The binder covered a surface of β-strands and adjoining loops on a DUF306 domain-containing protein from Neoroseomonas. Structures and outcomes alike were computed rather than measured, with each effect judged from the modelled interface.

Target sequence: MPLSRRSAMLACLALTAAPAAFAQAPSNLSGHWRTDAIGAARLPATPHPDITFGAEGRAYGSSGCSRFMGGFTLDGAALRFDPIAGTRMACEPPAMEVEQRFLDALAAVRGWRLEGPALLLTDGTGATVLRLLRAEAG

Starting minibinder, 93 residues: MRRRRRFSPYFDDEFIRFLVEAARRRGLPNERIPPYLIRDDEELERARRLAEEEGGQPLELYGPRGPRILIIYRGDVEELREVVDEVFDRLAR

Folding the sequences together gives this model.
């Protein structure tokens, strides 16, 4: 039986299977986090890289002296960042070193867990590569 | 029904358009932010030398699947940072 214009549109919508949905971070992970330590090393007073776990599987923030953005995927406690895009701007050596260590740590992340107020991002062996604390919106 | 838009971390013509637009709003001449596609390390090093000779600040944009883009900017580096921050904030939303 032929259908109306709206029925044809509904048939088109029915044929559009949703693609794999972007990860939606749970409320205890989503939001803005500031880095307290990279690996075992606590950071100096500045810079403190930050990450926002945003909508639709987007992560973004500052790596020190540069901005970054990229996707992430979640499956329970498993967490992985897609390769990230960023800028590279010159800044003073302490910030550049922190930036490189932060980006290397992000690439190694394979899991996450909470420990009190801290977010721990862990590598494939379970070792903590990033420790973060919630940041207040500015 | 529209599918959810996949977030894309790659720099493309839209990113360059936003960058030029943001610079223009701040009164920066857009002819000072030319997008260049850099194909190899030799071309990158030549572009860096050109930026220094022109008194500019190189800005490298890169991602795993996008072209490397060197923007030669003459001006206060903090003004360039503000432009970049605005564009990243816009893309993250």
């Amino acid at each position: 039986m032929p259908l109306s214009r709206r029925s044809a549109m509904l048939a088109c919508l029915a044929l559009t299977a949703a693609p794999a949905a972007f990860a939606q971070a749970p409320s205890n992970l989503s939001g803005h986090w500031r880095t307290d330590a990279i690996g075992a090393a606590r950071l100096p007073a500045t810079p403190h890289p930050d990450i926002t776990f945003g909508a639709e599987g987007r992560a973004y923030g500052s790596s020190g002296c540069s901005r970054f953005m990229g996707g992430f995927t979640l499956d329970g406690a498993a967490l992985r960042f897609d390769p990230i895009a960023g800028t590279r701007m010159a800044c003073e050596p302490p910030a550049m070193e922190v930036e490189q260590r932060f980006l290397d740590a992000l690439a190694a992340v394979r899991g996450w867990r909470l420990e009190g107020p801290a977010l721990l991002l862990t590598d494939g062996t379970g070792a903590t590569v990033l420790r973060l604390l919630r940041a207040e919106a500015g | 029904m529209r599918r959810r838009r996949r977030f894309s971390p790659y720099f493309d013509d839209e990113f360059i358009r936003f960058l030029v637009e943001a610079a223009r709003r701040r009164g920066l001449p857009n002819e000072r932010i030319p997008p260049y596609l850099i194909r190899d390390d030799e071309e990158l090093e030549r572009a860096r030398r050109l930026a220094e000779e022109e008194g500019g600040q190189p800005l490298e944009l890169y991602g795993p699947r996008g072209p490397r883009i060197l923007i030669i900017y003459r001006g206060d580096v903090e003004e360039l940072r503000e432009v970049v921050d605005e564009v990243f904030d816009r893309l993250a939303r």

All mutations were in the binder. Each variant was built from, and compared with, the running best, initially the starting design.

## Variant 1

With Asp85 to Ile, Ala92 to Met and Arg93 to Gln in the third helix and tail, predicted binding was weaker. Asp85 had formed a salt bridge with target Arg67, which isoleucine cannot make, and the other two had backbone hydrogen bonds to target Arg58. The variant could not be placed reliably.

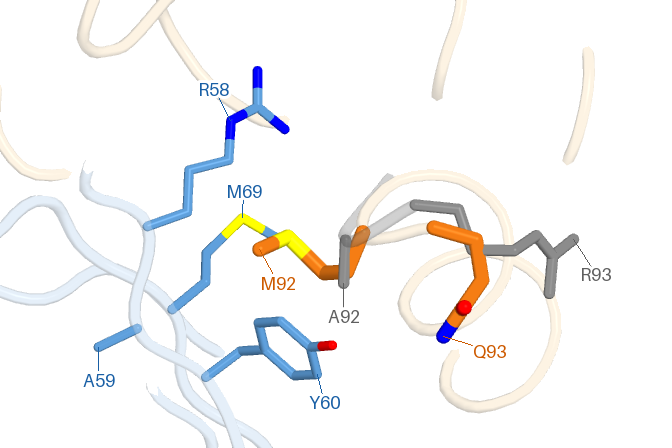
Ala92 to Met and Arg93 to Gln near target Arg58, Tyr60 and Met69, with old side chains gray, new ones orange and target residues blue. These views use one predicted model apiece and draw its polar contacts as dashes; only those that persist from model to model count as bonds in the text.

## Variant 2

Leu59 to Ile and Phe88 to Leu gave a poorer predicted binder. Leu59, in the second strand, had touched target Thr87 and Met89, while helical Phe88 covered target Arg67, Phe68, Met69, Gly86 and Thr87. Leucine may be too small for that patch, although no dependable complex emerged.

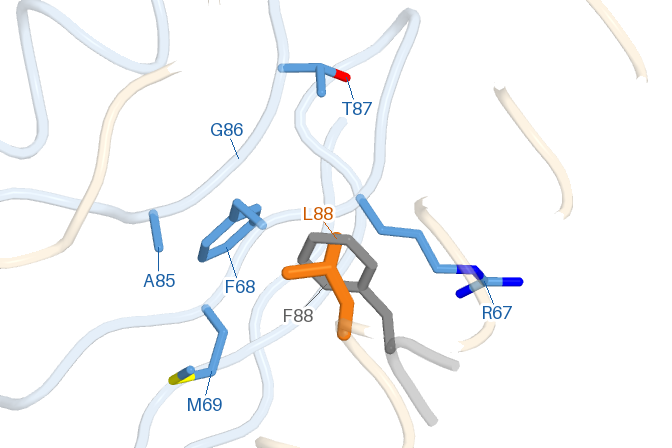
Phe88 to Leu, with target Arg67 to Met69 and Ala85 to Thr87.

## Variant 3

The predicted effect of Ser8 to Val and Arg32 to Ala was positive, making this the running best. Neither loop position touched the target consistently before or after, so the contacts did not explain the gain.

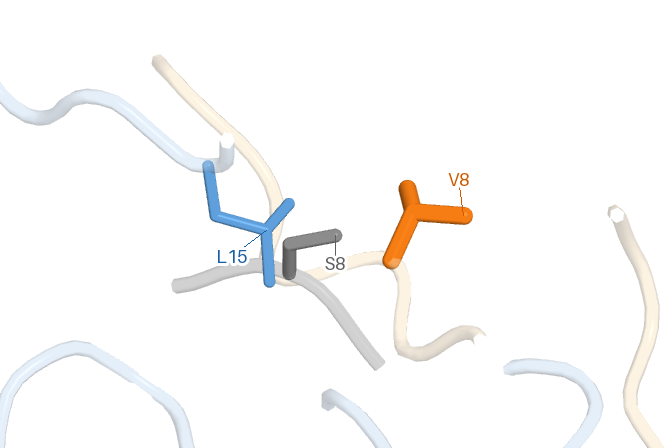
Ser8 to Val near target Leu15, with the old binder laid onto the new pose.

## Variant 4

Phe18 to Leu, Leu28 to Val, Gly63 to Ala and Val84 to Thr strengthened predicted binding and were carried forward. The added methyl at loop position 63 turned a marginal contact with target Ala85 into packing, and binder Asp85 gained packing against target Arg67. Position 84 loosened against target Thr87, and the other two lacked lasting contacts. No single mutation could be credited.

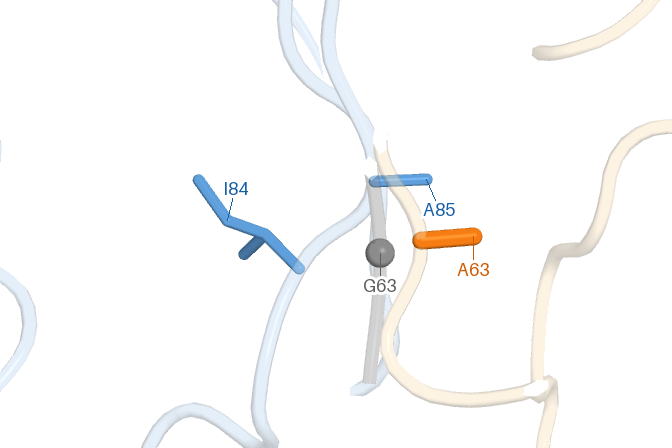
Gly63 to Ala beside target Ile84 and Ala85.

## Variant 5

Pro9 to Ala, Tyr62 to Phe, Asp85 to Glu and Asp89 to Phe made a much poorer predicted binder, with no reliable placement. Pro9 had rested on target Met69, Gly70 and Ala85, and Tyr62 had run along target Ile84 to Arg88. Both aspartates had paired with target Arg67, so lengthening one and removing the other's charge may have contributed.

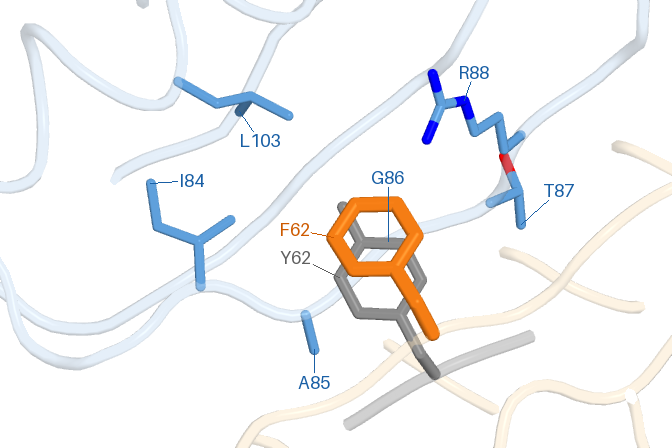
Tyr62 to Phe, with target Ile84 to Arg88 and Leu103.

## Variant 6

Predicted binding was far weaker with Phe7 to Asn, Phe88 to Asn, Leu91 to Asp and Ala92 to Asp. All four original side chains had lain on or near target Met69. Polar replacements probably suited this greasy patch badly, though the resulting arrangement was uncertain.

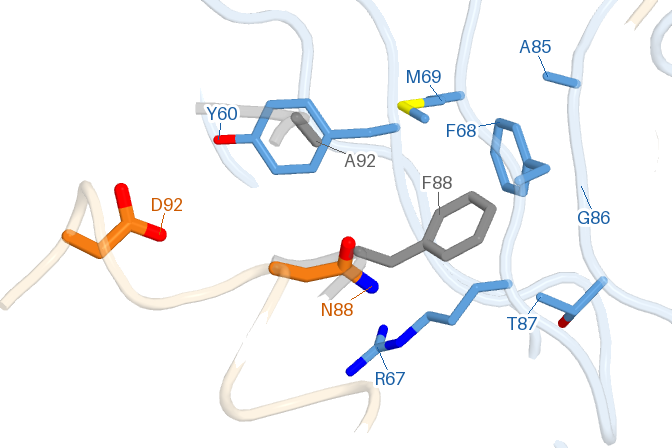
Phe88 to Asn and Ala92 to Asp, laid onto the earlier pose, near target Tyr60, Arg67, Met69 and Thr87.

## Variant 7

Arg4 to Leu had a large negative predicted effect. Neither side chain held a persistent contact, yet binder Arg6 lost its salt bridge to target Asp82, and binder Phe7 left target Arg58 and Met69. The mutation may have indirectly unsettled the N-terminal loop.

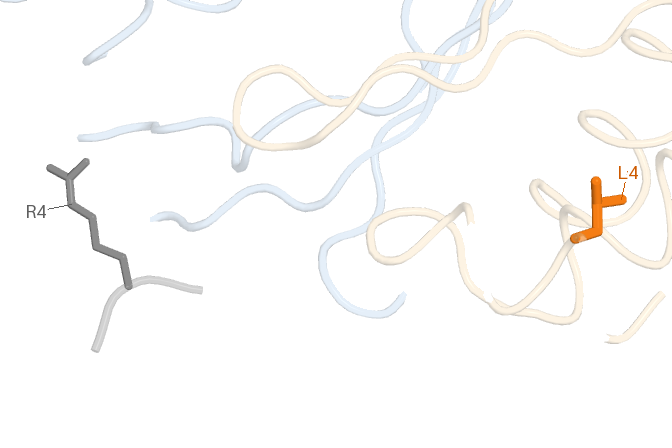
Arg4 to Leu, with the old binder laid onto the new pose and no target residue within range.

## Variant 8

The Phe7 to His variant was expected to be a weaker binder. Phenylalanine had spanned target Arg58, Met69, Gly70 and Gly71, where glycines leave room for a flat ring. The more polar histidine did not stay there, and the binder's Arg6 salt bridge to target Asp82 disappeared.

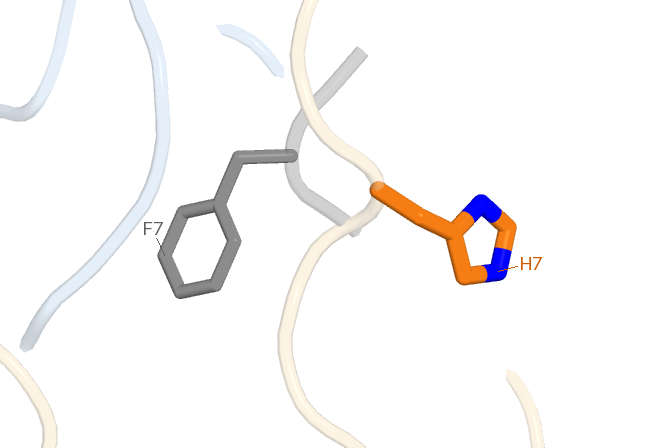
Phe7 to His, with the old binder laid onto the new pose and no target residue nearby.

## Variant 9

Phe7 to Met also weakened predicted binding. Methionine retained only the contact with target Arg58, and the binder's Arg6 salt bridge was again lost. Together with histidine, this suggested that the site needs a side chain both flat and hydrophobic.

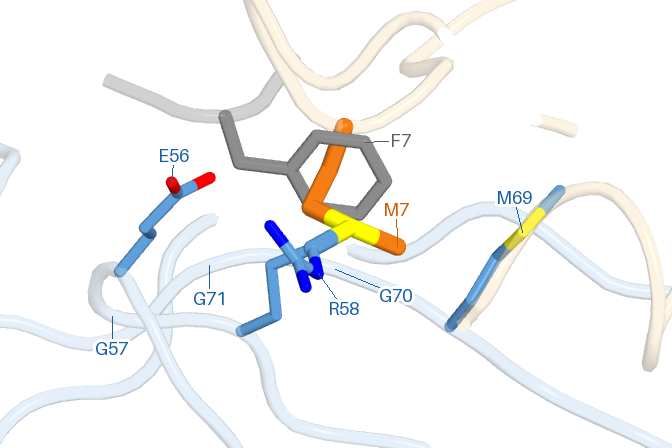
Phe7 to Met, with target Arg58, Met69, Gly70 and Gly71.

## Variant 10

For Met1 to Lys, Phe11 to Leu, Pro58 to Ala and Glu60 to Gln, the predicted effect was negative. Loop residue Phe11 had touched target Met69 and Ala85, whereas leucine found no stable partner. Gln60 kept the backbone hydrogen bond to target Arg88, position 58 stayed peripheral, and position 1 remained unengaged.

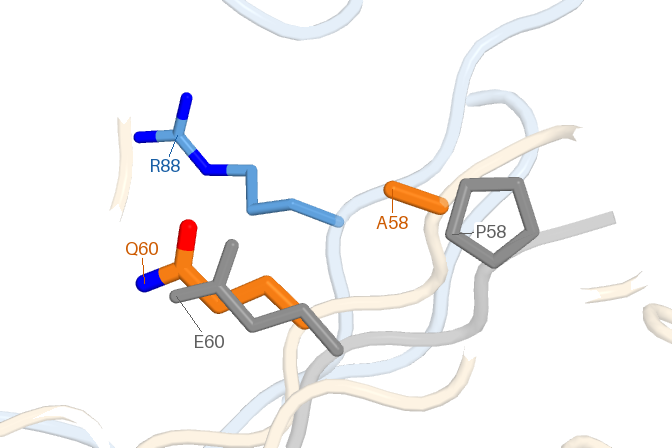
Glu60 to Gln and Pro58 to Ala beside target Arg88.

## Variant 11

Combining Phe7 to Leu, Ala63 to Gly and Val77 to Ala produced a poorer predicted binder. Leu7 lost the ring's contacts, Gly63 only grazed target Ala85, and Ala77 lost a faint contact with target Met89. The binder moved, bringing its Phe15 onto target Thr87 but separating its Pro9 from target Met69 and Gly70 and its Arg6 from target Asp82.

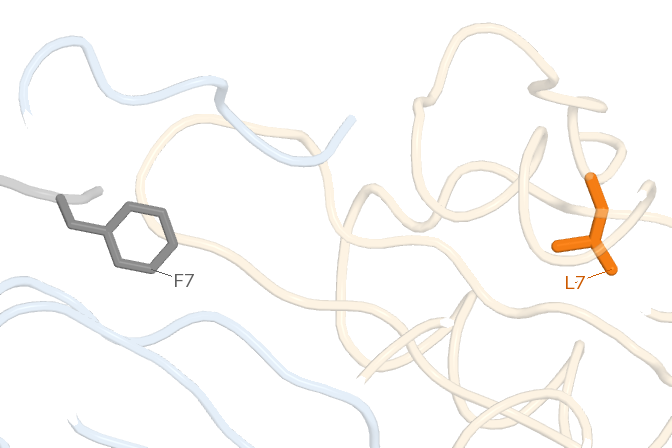
Phe7 to Leu, with the old binder laid onto the new pose and no target residue close enough to draw.

## Variant 12

Phe11 to Tyr, Thr84 to Lys, Phe88 to Trp and Asp89 to Lys left predicted binding much weaker. No trustworthy complex was obtained. Lys89 replaced an acidic partner of target Arg67 with a like charge, and tryptophan may have overfilled the site of Phe88, but neither effect was isolated.

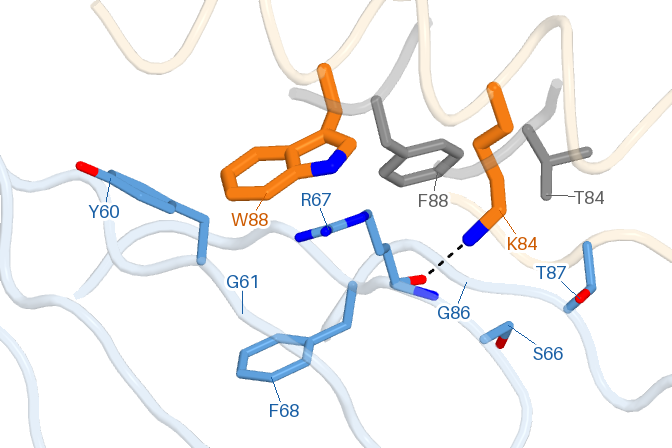
Phe88 to Trp and Thr84 to Lys near target Tyr60, Arg67, Phe68 and Thr87.

## Variant 13

Asp13 to Glu, Leu19 to Phe and Ala92 to Val yielded a better predicted binder, the new running best. Val92 kept contact with target Tyr60 and Met69, plausibly filling the space more fully, and regained the starting backbone hydrogen bond to target Arg58. Binder Asp85 lost packing against target Arg67. The two first-helix mutations stayed off the interface, but may have contributed.

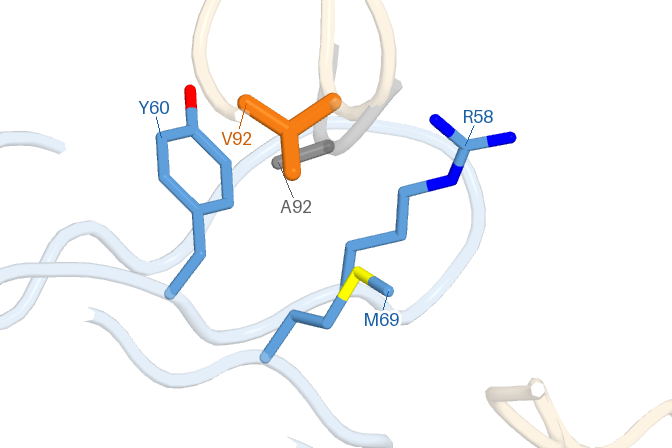
Ala92 to Val, with target Arg58, Tyr60 and Met69.

## Variant 14

Arg3 to Gln, Glu60 to Met and Pro64 to Val had a strongly negative predicted effect. Pro64 had lain across target Pro83, Ile84 and Ala85, but valine reached only Pro83, perhaps because proline's rigidity had shaped the loop. Met60 preserved its backbone hydrogen bond, while position 3 lost a slight contact with target Ala20. As the binder repositioned, its Arg5 left target Phe22 and its Tyr62 left target Ile84.

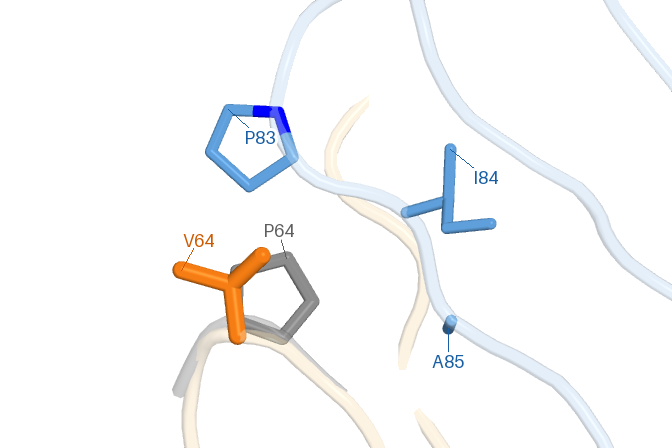
Pro64 to Val beside target Pro83, Ile84 and Ala85.

## Variant 15

Phe11 to Leu, now alone, gave weaker predicted binding. The ring had covered target Met69, Ala85 and Gly86, while leucine merely brushed the first two, suggesting insufficient reach. A new contact between binder Arg81 and target Met89 did not compensate.

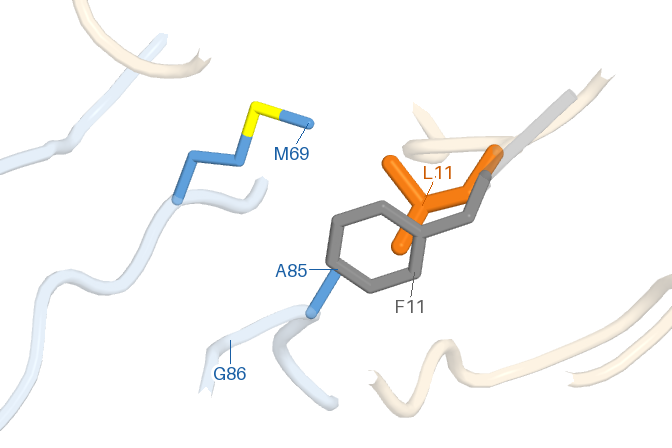
Phe11 to Leu, with target Met69, Ala85 and Gly86.

## Variant 16

The variant with Arg4 to Trp, Val77 to Tyr and Leu80 to Trp was expected to be a weaker binder. Arg4, by now hydrogen-bonded to the backbone of target Phe22, gave way to a tryptophan against target Arg58. Tyr77 reached target Cys65, Met89 and Cys91, but Trp80 hardly met Met89. In the altered orientation, binder Phe11 lost target Gly86 and binder Phe88 lost target Phe68, so added bulk may have disturbed the central fit.

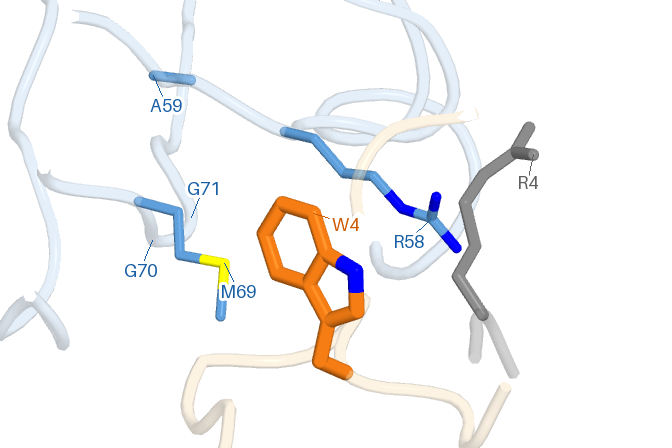
Arg4 to Trp near target Arg58, Met69 and Gly70, with the old binder laid onto the new pose.

## Variant 17

Predicted binding was stronger with Gly66 to Arg and Leu91 to Phe, and both were retained. Leu91 had only skimmed target Arg58, whereas phenylalanine settled against target Met69, a favorable pairing of ring and sulfur. Binder Arg81 also gained contact with target Met89. Loop position 66 remained unengaged, and its share was unresolved.

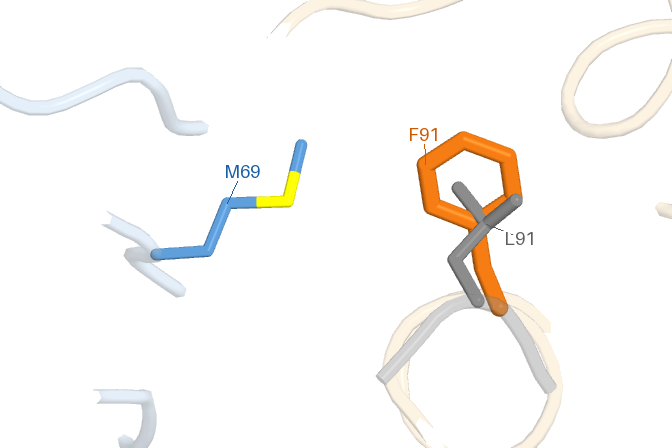
Leu91 to Phe beside target Met69.

## Variant 18

Pro34 to Glu, in the first strand, had a positive predicted effect and was kept. Neither residue engaged the target consistently. Binder Arg93 regained its backbone hydrogen bond to target Arg58, but the link to the mutation was unclear.

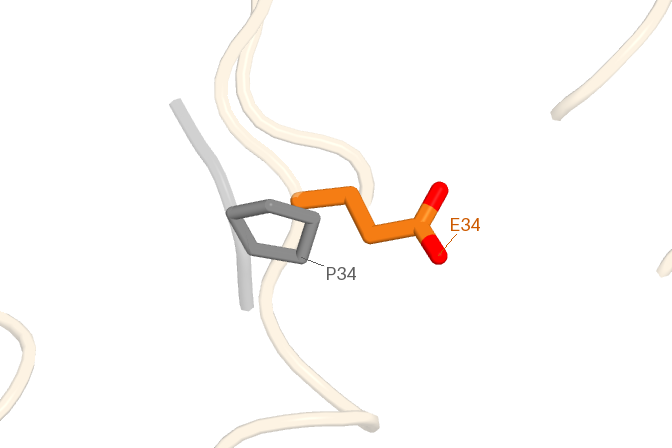
Pro34 to Glu, with no target residue within range.

## Final design and interface requirements

Variant 18 was the overall best, combining the mutations of variants 3, 4, 13, 17 and 18. It was a far better predicted binder than the start, with a confidently modelled interface.

Final sequence: MRRRRRFVPYFDEEFIRLFVEAARRRGVPNEAIEPYLIRDDEELERARRLAEEEGGQPLELYAPRRPRILIIYRGDVEELREVTDEVFDRFVR

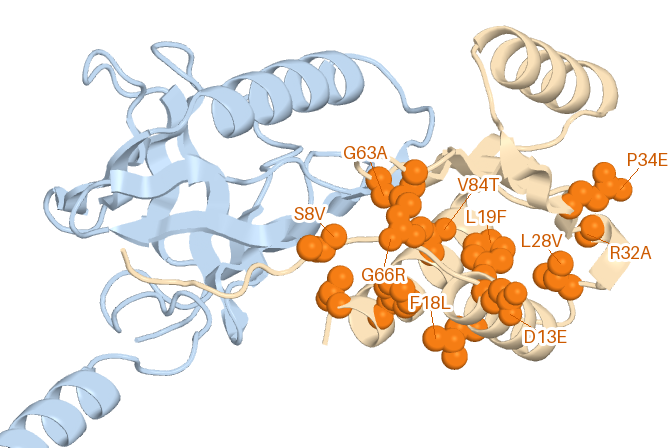
The final complex, with the target pale blue, the binder pale orange and side chains that differ from the start as orange spheres.

The predictions favored hydrophobic cover around target Met69, supplied by binder Phe7, Pro9, Phe11, Phe88, Phe91 and Val92. Single mutations supported phenylalanine at positions 7 and 11, and Arg4 over leucine. The remaining preferences rested on combined mutations and modelled contacts.

Binder Glu60 and Tyr62 paired through their backbones with target Arg88 and Gly86. Compact Ala63 and Pro64 fitted the region of target Pro83 to Ala85, while binder Leu59, Leu61 and Leu80 covered target Thr87 and Met89. Complementary charges completed the interface: binder Asp85 and Asp89 against target Arg67, and binder Arg6 against target Asp82.

The predictions disfavored smaller or polar replacements for the central phenylalanines, loss of the acids facing target Arg67, hydrophobic replacements for binder Arg4, and combined bulky residues at binder positions 77 and 80.